# Nanobody design against an antibiotic biosynthesis monooxygenase

The target is an antibiotic biosynthesis monooxygenase from Streptomycetaceae, possibly a single domain of the protein. Its site combines helical surface with neighbouring loops and a strand. The binder is a 125-residue nanobody. Every structure and outcome here is computed, and none is a lab measurement.

Target sequence: MSVQATNTFHTKPGRAGELISTLRRVLPDTLTHGGCEEIRLWRDQDDEDRVVSITRWTTRGDYESYLTWREGTGDTAMFRELLTEDMEVRYYDEVFTAEA

Starting design: QVQLQESGGGLVQAGGSLRLSCAASGRTDSILVVGWFRQAPGKEREFVATIFSDLLFTYYTDSVKGRFTISRDNAKNTVYLQMNSLKPDDTAVYYCAALTGGGPRITEADGYDYWGQGTQVTVSS

Co-folded model of the target and the binder:
């Protein structure tokens, strides 16, 4: 079964646009990493300095492999400049789906 | 090229606390991830916790969540594992390990290139 991974970013005041611009540039190559099925990037409506990536993966291990790969690219160095806290990562199983 | 040295192990009663240290030397700028693993007698080495060098997050196996905290001091090239509310089931040799090449899964020992010699943690009932 596929796994949803959420990764929550908390940016410095007014810096979410820079984070989003960076993520828009670098996230698409995530789809070329084995097991990535879907990428969605969301911005909180009530806290504009909070951004969430929601990704679907064939397995949790595929996402964990991707994380070490991304670390090795050097792309994550920008996170130290833009973020105020550690990223929060959570993994979800689908419990229920209702279709329109 | 990377050397790791654990310290801080010992004997503690259930409910007690210990802090393990993993001091890194050598080419420490090549380290992507530091992980803690543990091995009880007769069991395979199991993943405990990990911390990324640049990516700002940590990850824990379920059995230690809320009790263990991994952290780092970059000035000292040292990673810590604070272990609280220890249980007899936590008894093991604890190893720190460094991952220097991207792609491996953080929970799989085979992906880690460098290992410390281990430090014994014994939790008595």
């Amino acid at each position: 079964m596929s796994v949803q991974a959420t990764n929550t970013f908390h940016t410095k005041p007014g810096r979410a646009g820079e984070l989003i611009s960076t993520l828009r540039r670098v996230l698409p190559d995530t789809l070329t990493h084995g097991g990535c099925e879907e990428i969605r990037l969301w911005r909180d409506q009530d806290d504009e300095d909070r951004v969430v990536s929601i990704t679907r993966w064939t397995t949790r291990g595929d996402y964990e492999s991707y994380l070490t790969w991304r670390e090795g690219t050097g792309d994550t160095a920008m996170f130290r400049e833009l973020l105020t806290e550690d990223m929060e990562v959570r993994y979800y199983d689908e419990v229920f789906t209702a279709e329109a | 090229q990377v050397q790791l040295q654990e310290s801080g192990g010992g004997l503690v009663q259930a409910g007690g606390s210990l802090r393990l240290s993993c001091a890194a030397s050598g080419r420490t700028d090549s380290i992507l991830v530091v992980g803690w693993f543990r091995q009880a007698p007769g069991k395979e080495r199991e993943f405990v916790a990990t911390i990324f060098s640049d990516l700002l997050f940590t990850y824990y196996t379920d059995s230690v969540k809320g009790r263990f905290t991994i952290s780092r001091d970059n000035a000292k090239n040292t990673v810590y594992l604070q272990m609280n509310s220890l249980k007899p089931d936590d008894t093991a040799v604890y190893y720190c390990a460094a991952l220097t090449g991207g792609g491996p899964r953080i929970t799989e020992a085979d992906g880690y290139d460098y290992w410390g010699q281990g430090t014994q943690v014994t939790v008595s009932s």

Residues are numbered sequentially along each chain, without an antibody numbering scheme. At the start, the binder's CDR2 lays F52, L55, L56 and F57 against a largely hydrophobic patch that includes target L67, F79, L83, M87 and V89. CDR3 meets the helix carrying target S65 and T68, and CDR1 touches target E71 and G72. All changes are in the binder, and each trial builds on the running best, initially the starting design.

## 1. L56R/G103S/P104Q/I106R

Should these changes be adopted, the target is predicted to be held more weakly. Beforehand, binder L56 in CDR2 packs against target R80 and L83. In CDR3, the backbones of G103 and P104 hydrogen-bond to target T68, while I106 grazes E64 and T68. The variant has no reliable pose, and no single change can be blamed.

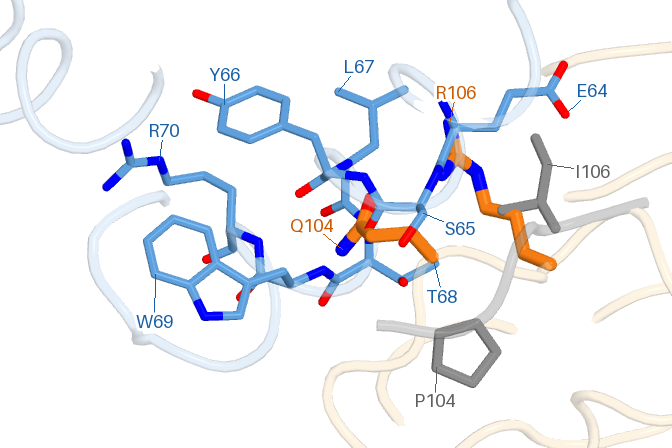
P104Q and I106R laid onto the earlier pose near target E64 and T68, with old side chains gray, new ones orange and target residues blue. Each close-up shows one of several predicted models, with close polar atoms joined by dashes; some don't hold up in repeat predictions, and the text doesn't count them.

## 2. L55R

The L55R variant is expected to keep roughly the affinity of the running best. Binder L55 lies against target L67, T76, F79 and M87. With arginine, the nanobody docks differently, and R55 meets target L31 and hydrogen-bonds to the backbone of C36. The tie therefore says little about how arginine suits the original patch, and L55 stays.

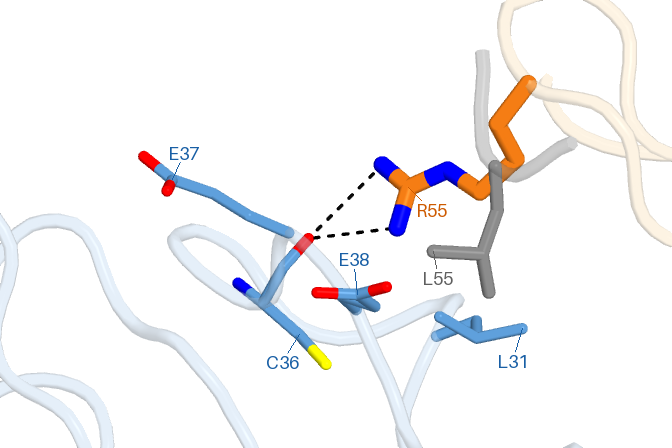
L55R near target L31 and C36, with the old binder laid onto the new pose.

## 3. L56G

With L56G, the result is a looser predicted binder than the running best. Binder L56 packs against target R80 and L83 and makes a backbone-to-backbone hydrogen bond with M87. Glycine leaves no dependable pose. It could still form that bond, so the likely cost is lost side-chain packing or a floppier loop.

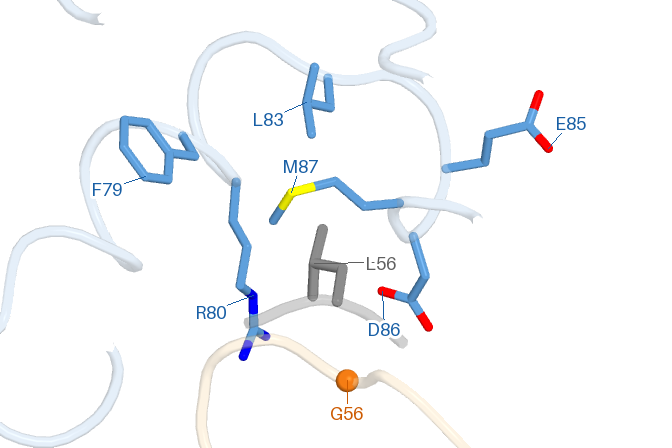
L56G beside target R80, L83 and M87.

## 4. L32F

Against the running best, L32F likely ties on predicted binding. Binder L32 in CDR1 rests on target E71 and G72, whereas F32 contacts target R25 in a different pose. The larger ring brings no evident gain, and the leucine stays.

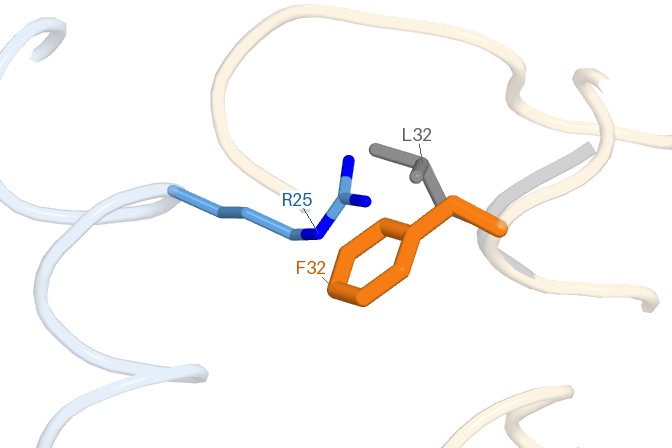
L32F near target R25, with the old binder laid onto the new pose.

## 5. Y59Q

The Y59Q variant binds the target about the same in the prediction. Glutamine's amide can accept a hydrogen bond, and binder Q59 keeps the one that Y59 makes to target R60. Some CDR3 contacts with target G61, S65 and T68 disappear without a clear penalty. The change is not kept.

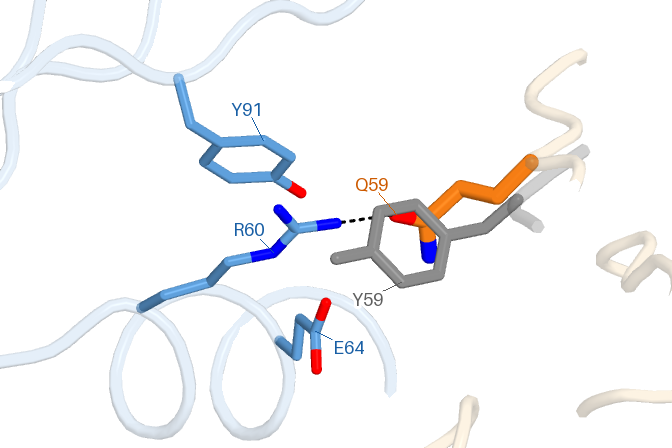
Y59Q with target R60, E64 and Y91.

## 6. L32T/D54N/L56R/I106Y

With these changes, the modelled hold on the target weakens. They replace binder L32 at target E71 and G72, the D54 salt bridge to target R80, the L56 packing and the lightly engaged I106. No trustworthy pose emerges. Losing L56 is a plausible cause given trial 3, but it is not isolated here.

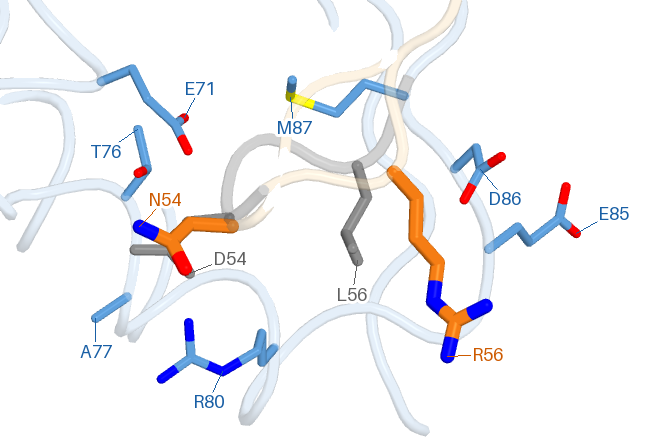
D54N and L56R laid onto the earlier pose near target E71, R80 and M87.

## 7. D54L

The D54L variant is predicted to gain affinity, and it becomes the running best. Binder D54 in CDR2 forms a salt bridge with target R80 but also sits near the like-charged E71. Leucine keeps the backbone hydrogen bond to target E71 and packs against E71, G74 and A77. Relief of repulsion and a closer fit may together outweigh the lost salt bridge.

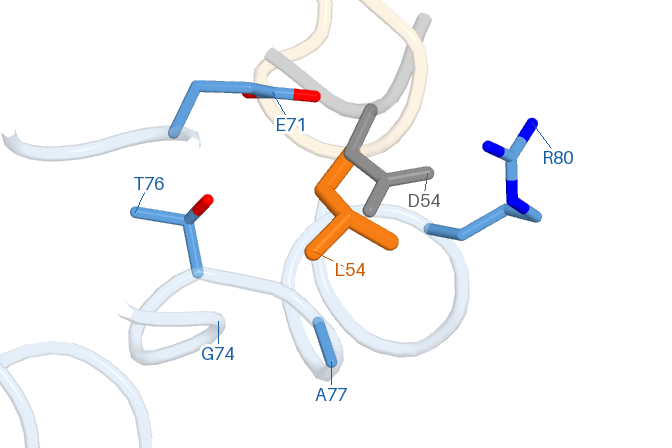
D54L among target E71, G74, A77 and R80.

## 8. F52L/S53I/L56G/G103K

This combination yields a far looser predicted binder than the running best. Binder F52 covers target L67, T68 and E71, and the S53 backbone bonds to E71 and R80. Binder L56 packs against target F79, R80, L83 and D86, while the G103 backbone bonds to S65 and T68. The variant cannot be placed with confidence. L56G is already costly alone, and the share of the other changes is unknown.

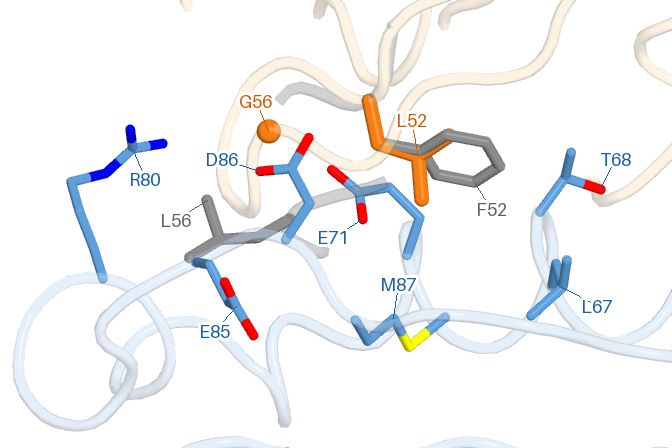
L56G and F52L laid onto the earlier pose near target L67, T68, R80 and M87.

## 9. R105L

Against the running best, R105L likely loses heavily on computed binding. Binder R105 in CDR3 now lies along target G61, E64 and S65 and forms a salt bridge with E64. Leucine is shorter and uncharged, and it gives no reliable pose. This polar stretch of helix appears to suit arginine's reach and charge.

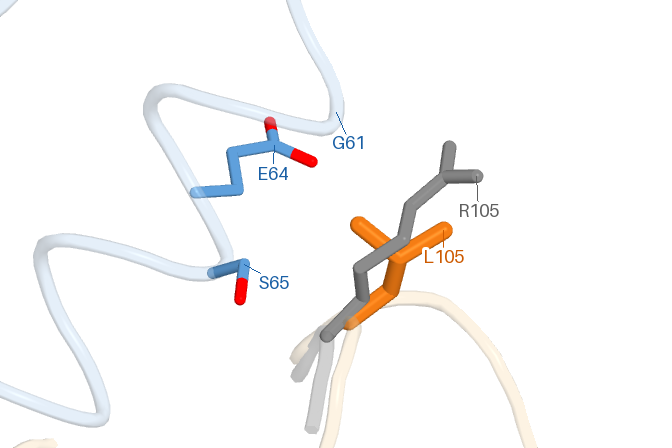
R105L beside target G61, E64 and S65.

## 10. L54M

The L54M variant binds far worse in the prediction. The binder leucine's packing against target E71, G74 and A77 gives way to an uncertain pose. Methionine is also neutral and hydrophobic, so removing the original negative charge is evidently not enough. The contacts do not explain so large a drop.

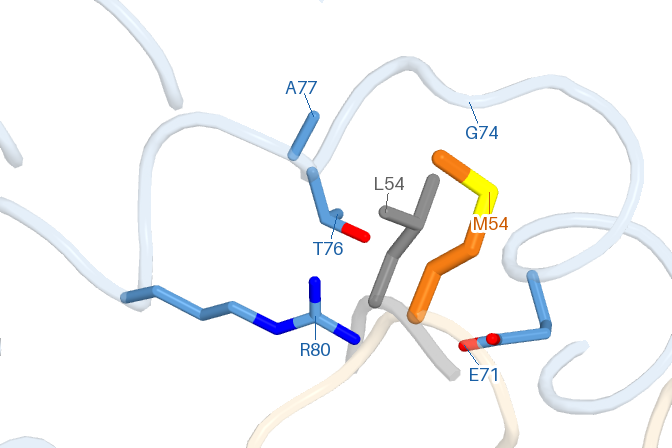
L54M near target E71, G74 and A77.

## 11. L32Y/L54K/G103T/R105Y

Should this set be adopted, the predicted hold on the target is far weaker. It alters binder L32 and L54, both against target E71, along with G103 at target S65 and T68 and the R105 salt bridge to E64. No convincing pose remains. Losing R105 may contribute, as trial 9 suggests, but the changes cannot be separated.

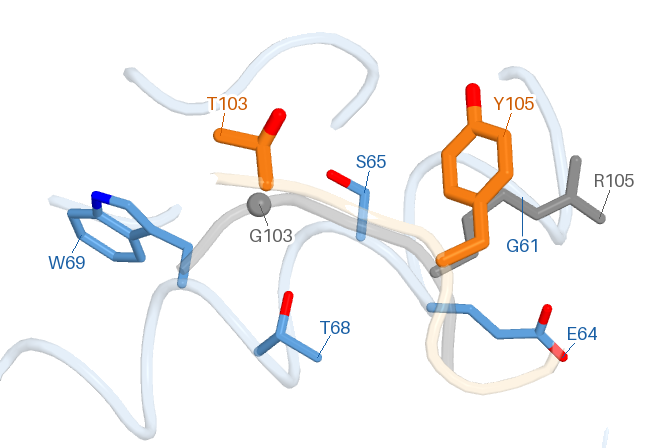
R105Y and G103T laid onto the earlier pose near target E64, S65 and T68.

## 12. I106Q

The I106Q variant is expected to gain a great deal of affinity, and it becomes the running best. Binder I106 only brushes target T68, whereas Q106 packs against E64. A polar amide plausibly suits that acidic neighbour better than a branched hydrocarbon does. Binder framework residue R72 also no longer lies near the like-charged target R80. These modest shifts may not account for the whole gain.

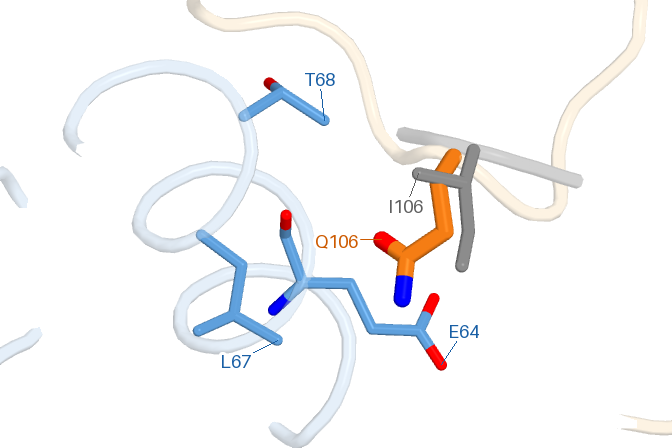
I106Q with target E64, L67 and T68.

## 13. L54K/T58R/G101Q/P104A

Together these give a tighter predicted binder, and all are carried forward. In CDR2, binder T58 scarcely reaches target D86, while R58 forms a salt bridge and a backbone hydrogen bond with it. Binder K54 keeps its backbone bond and packing with target E71, adds a backbone bond to R80, and loses the packing with G74 and A77.

In CDR3, binder position 101 has no lasting contact before or after, and A104 retains the backbone bond to target T68. Binder Q106 and T107 gain backbone bonds to target E64, although binder R72 is again near target R80. Better charge matching is a reasonable inference, but no change earns individual credit, and K54 also appears in trial 11.

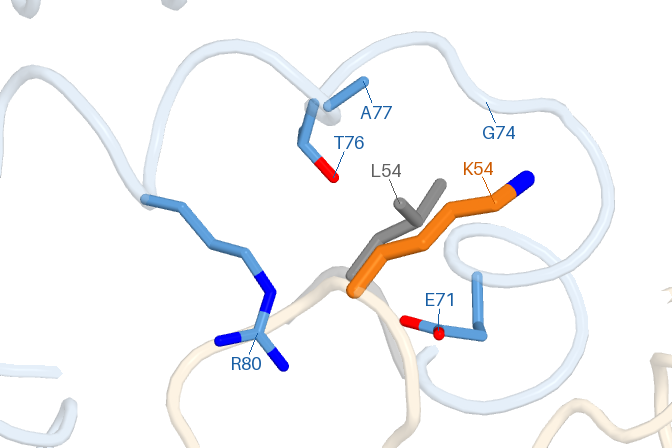
L54K near target E71, A77 and R80.

## 14. A109P

Against the running best, A109P likely ties on modelled binding. Neither residue at this CDR3 position makes a lasting target contact. Binder R105 regains a salt bridge with target E64, while Q106 and T107 lose their backbone bonds to it, perhaps an even trade. A109 stays.

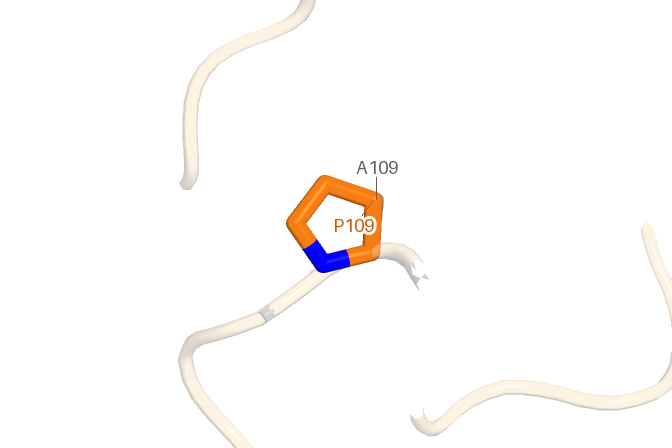
A109P, with no target residue close enough to be drawn.

## 15. Y59V

The Y59V variant binds about the same in the prediction. Valine has no polar side-chain group, and the binder's hydrogen bond to target R60 is lost. Around target E64, a salt bridge from binder R105 again replaces hydrogen bonds from Q106 and T107. The bond to R60 seems dispensable, but with no gain, Y59 stays.

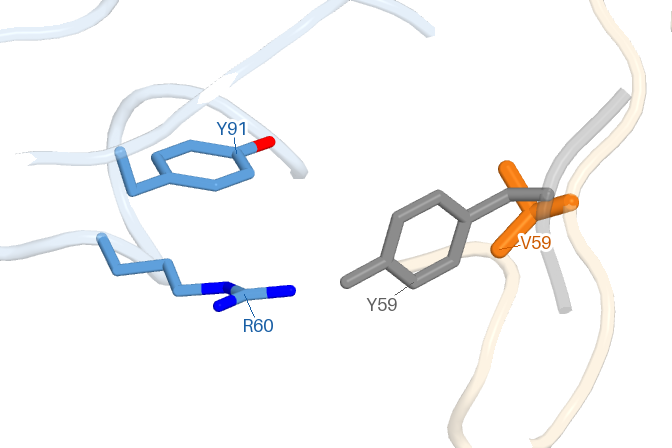
Y59V near target R60 and Y91.

## 16. L55R

Should L55R be adopted in this background, the target is predicted to be held about as tightly. Binder R55 keeps the backbone bond to target E71 and the packing with M87, but loses F79. It adds a salt bridge to target E71, a hydrogen bond to T76 and packing with R70, while binder K54 picks up target A77. Polar gains may offset the lost hydrophobic contact. The running best is unchanged.

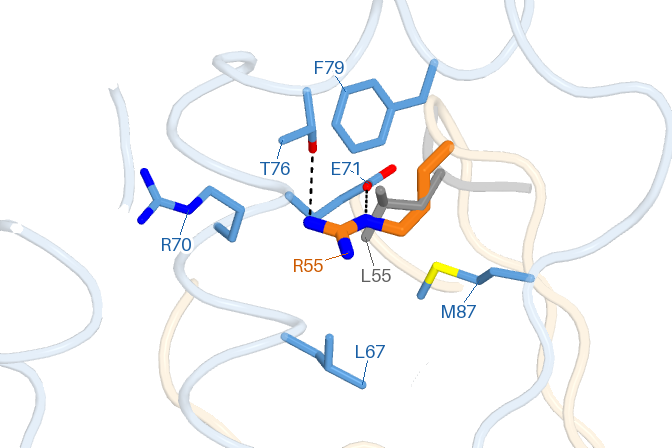
L55R among target R70, E71, T76, F79 and M87.

## 17. F52G

With F52G, the result is a far looser predicted binder. The ring of binder F52 covers target L67, T68 and E71, whereas glycine only skims E71. Binder F57 also loses target L67 and V89, and binder R58 trades its backbone bond to target D86 for packing. The ring seems both to fill space and to support its neighbours, and it stays.

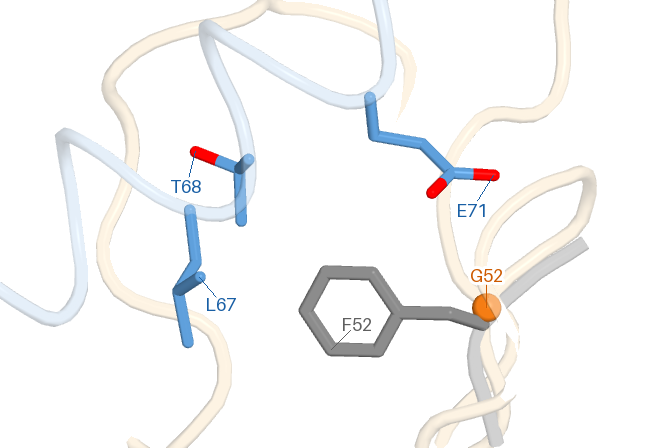
F52G with target L67, T68 and E71.

## The resulting design

The overall best comes from trial 13 and carries D54K/T58R/G101Q/P104A/I106Q relative to the start. It is predicted to bind far better than the starting design, with a confidently modelled interface.

Final sequence: QVQLQESGGGLVQAGGSLRLSCAASGRTDSILVVGWFRQAPGKEREFVATIFSKLLFRYYTDSVKGRFTISRDNAKNTVYLQMNSLKPDDTAVYYCAALTQGGARQTEADGYDYWGQGTQVTVSS

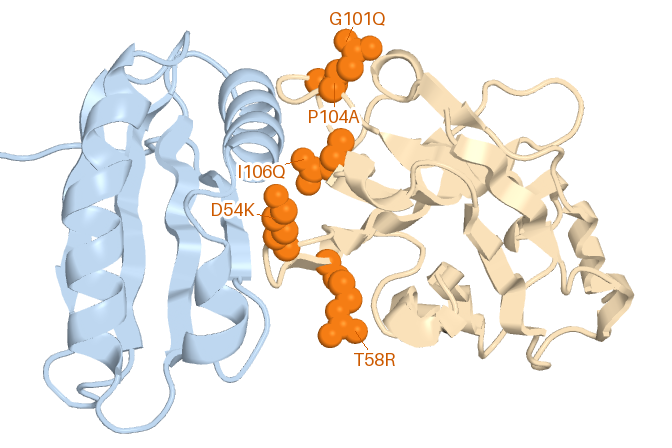
The whole final complex, with the target pale blue, the binder pale orange and side chains that differ from the start as orange spheres.

## What this target wants

The predictions favor a hydrophobic CDR2 core. Binder F52 covers target L67 and T68, L56 packs against R80 and L83, and F57 lies on L67, M87 and V89, though F57 is never varied. Backbone hydrogen bonds tie CDR2 to target E71, R80 and M87, and CDR3 to E64, S65 and T68.

Around that core, they favor polar or positive side chains facing the target's acids: binder R105 and Q106 at target E64 and, on the evidence of a combined change only, R58 at target D86. At binder position 54, leucine improves on aspartate and lysine belongs to the best design, but methionine fares very poorly. Binder positions 55, 59 and 109 tolerate the substitutions tried without gain.

The changes to avoid are glycine at binder 52 or 56, methionine at 54 and leucine at 105. A tie that comes with a different pose, as for L32F, is weak evidence that a residue fits this site.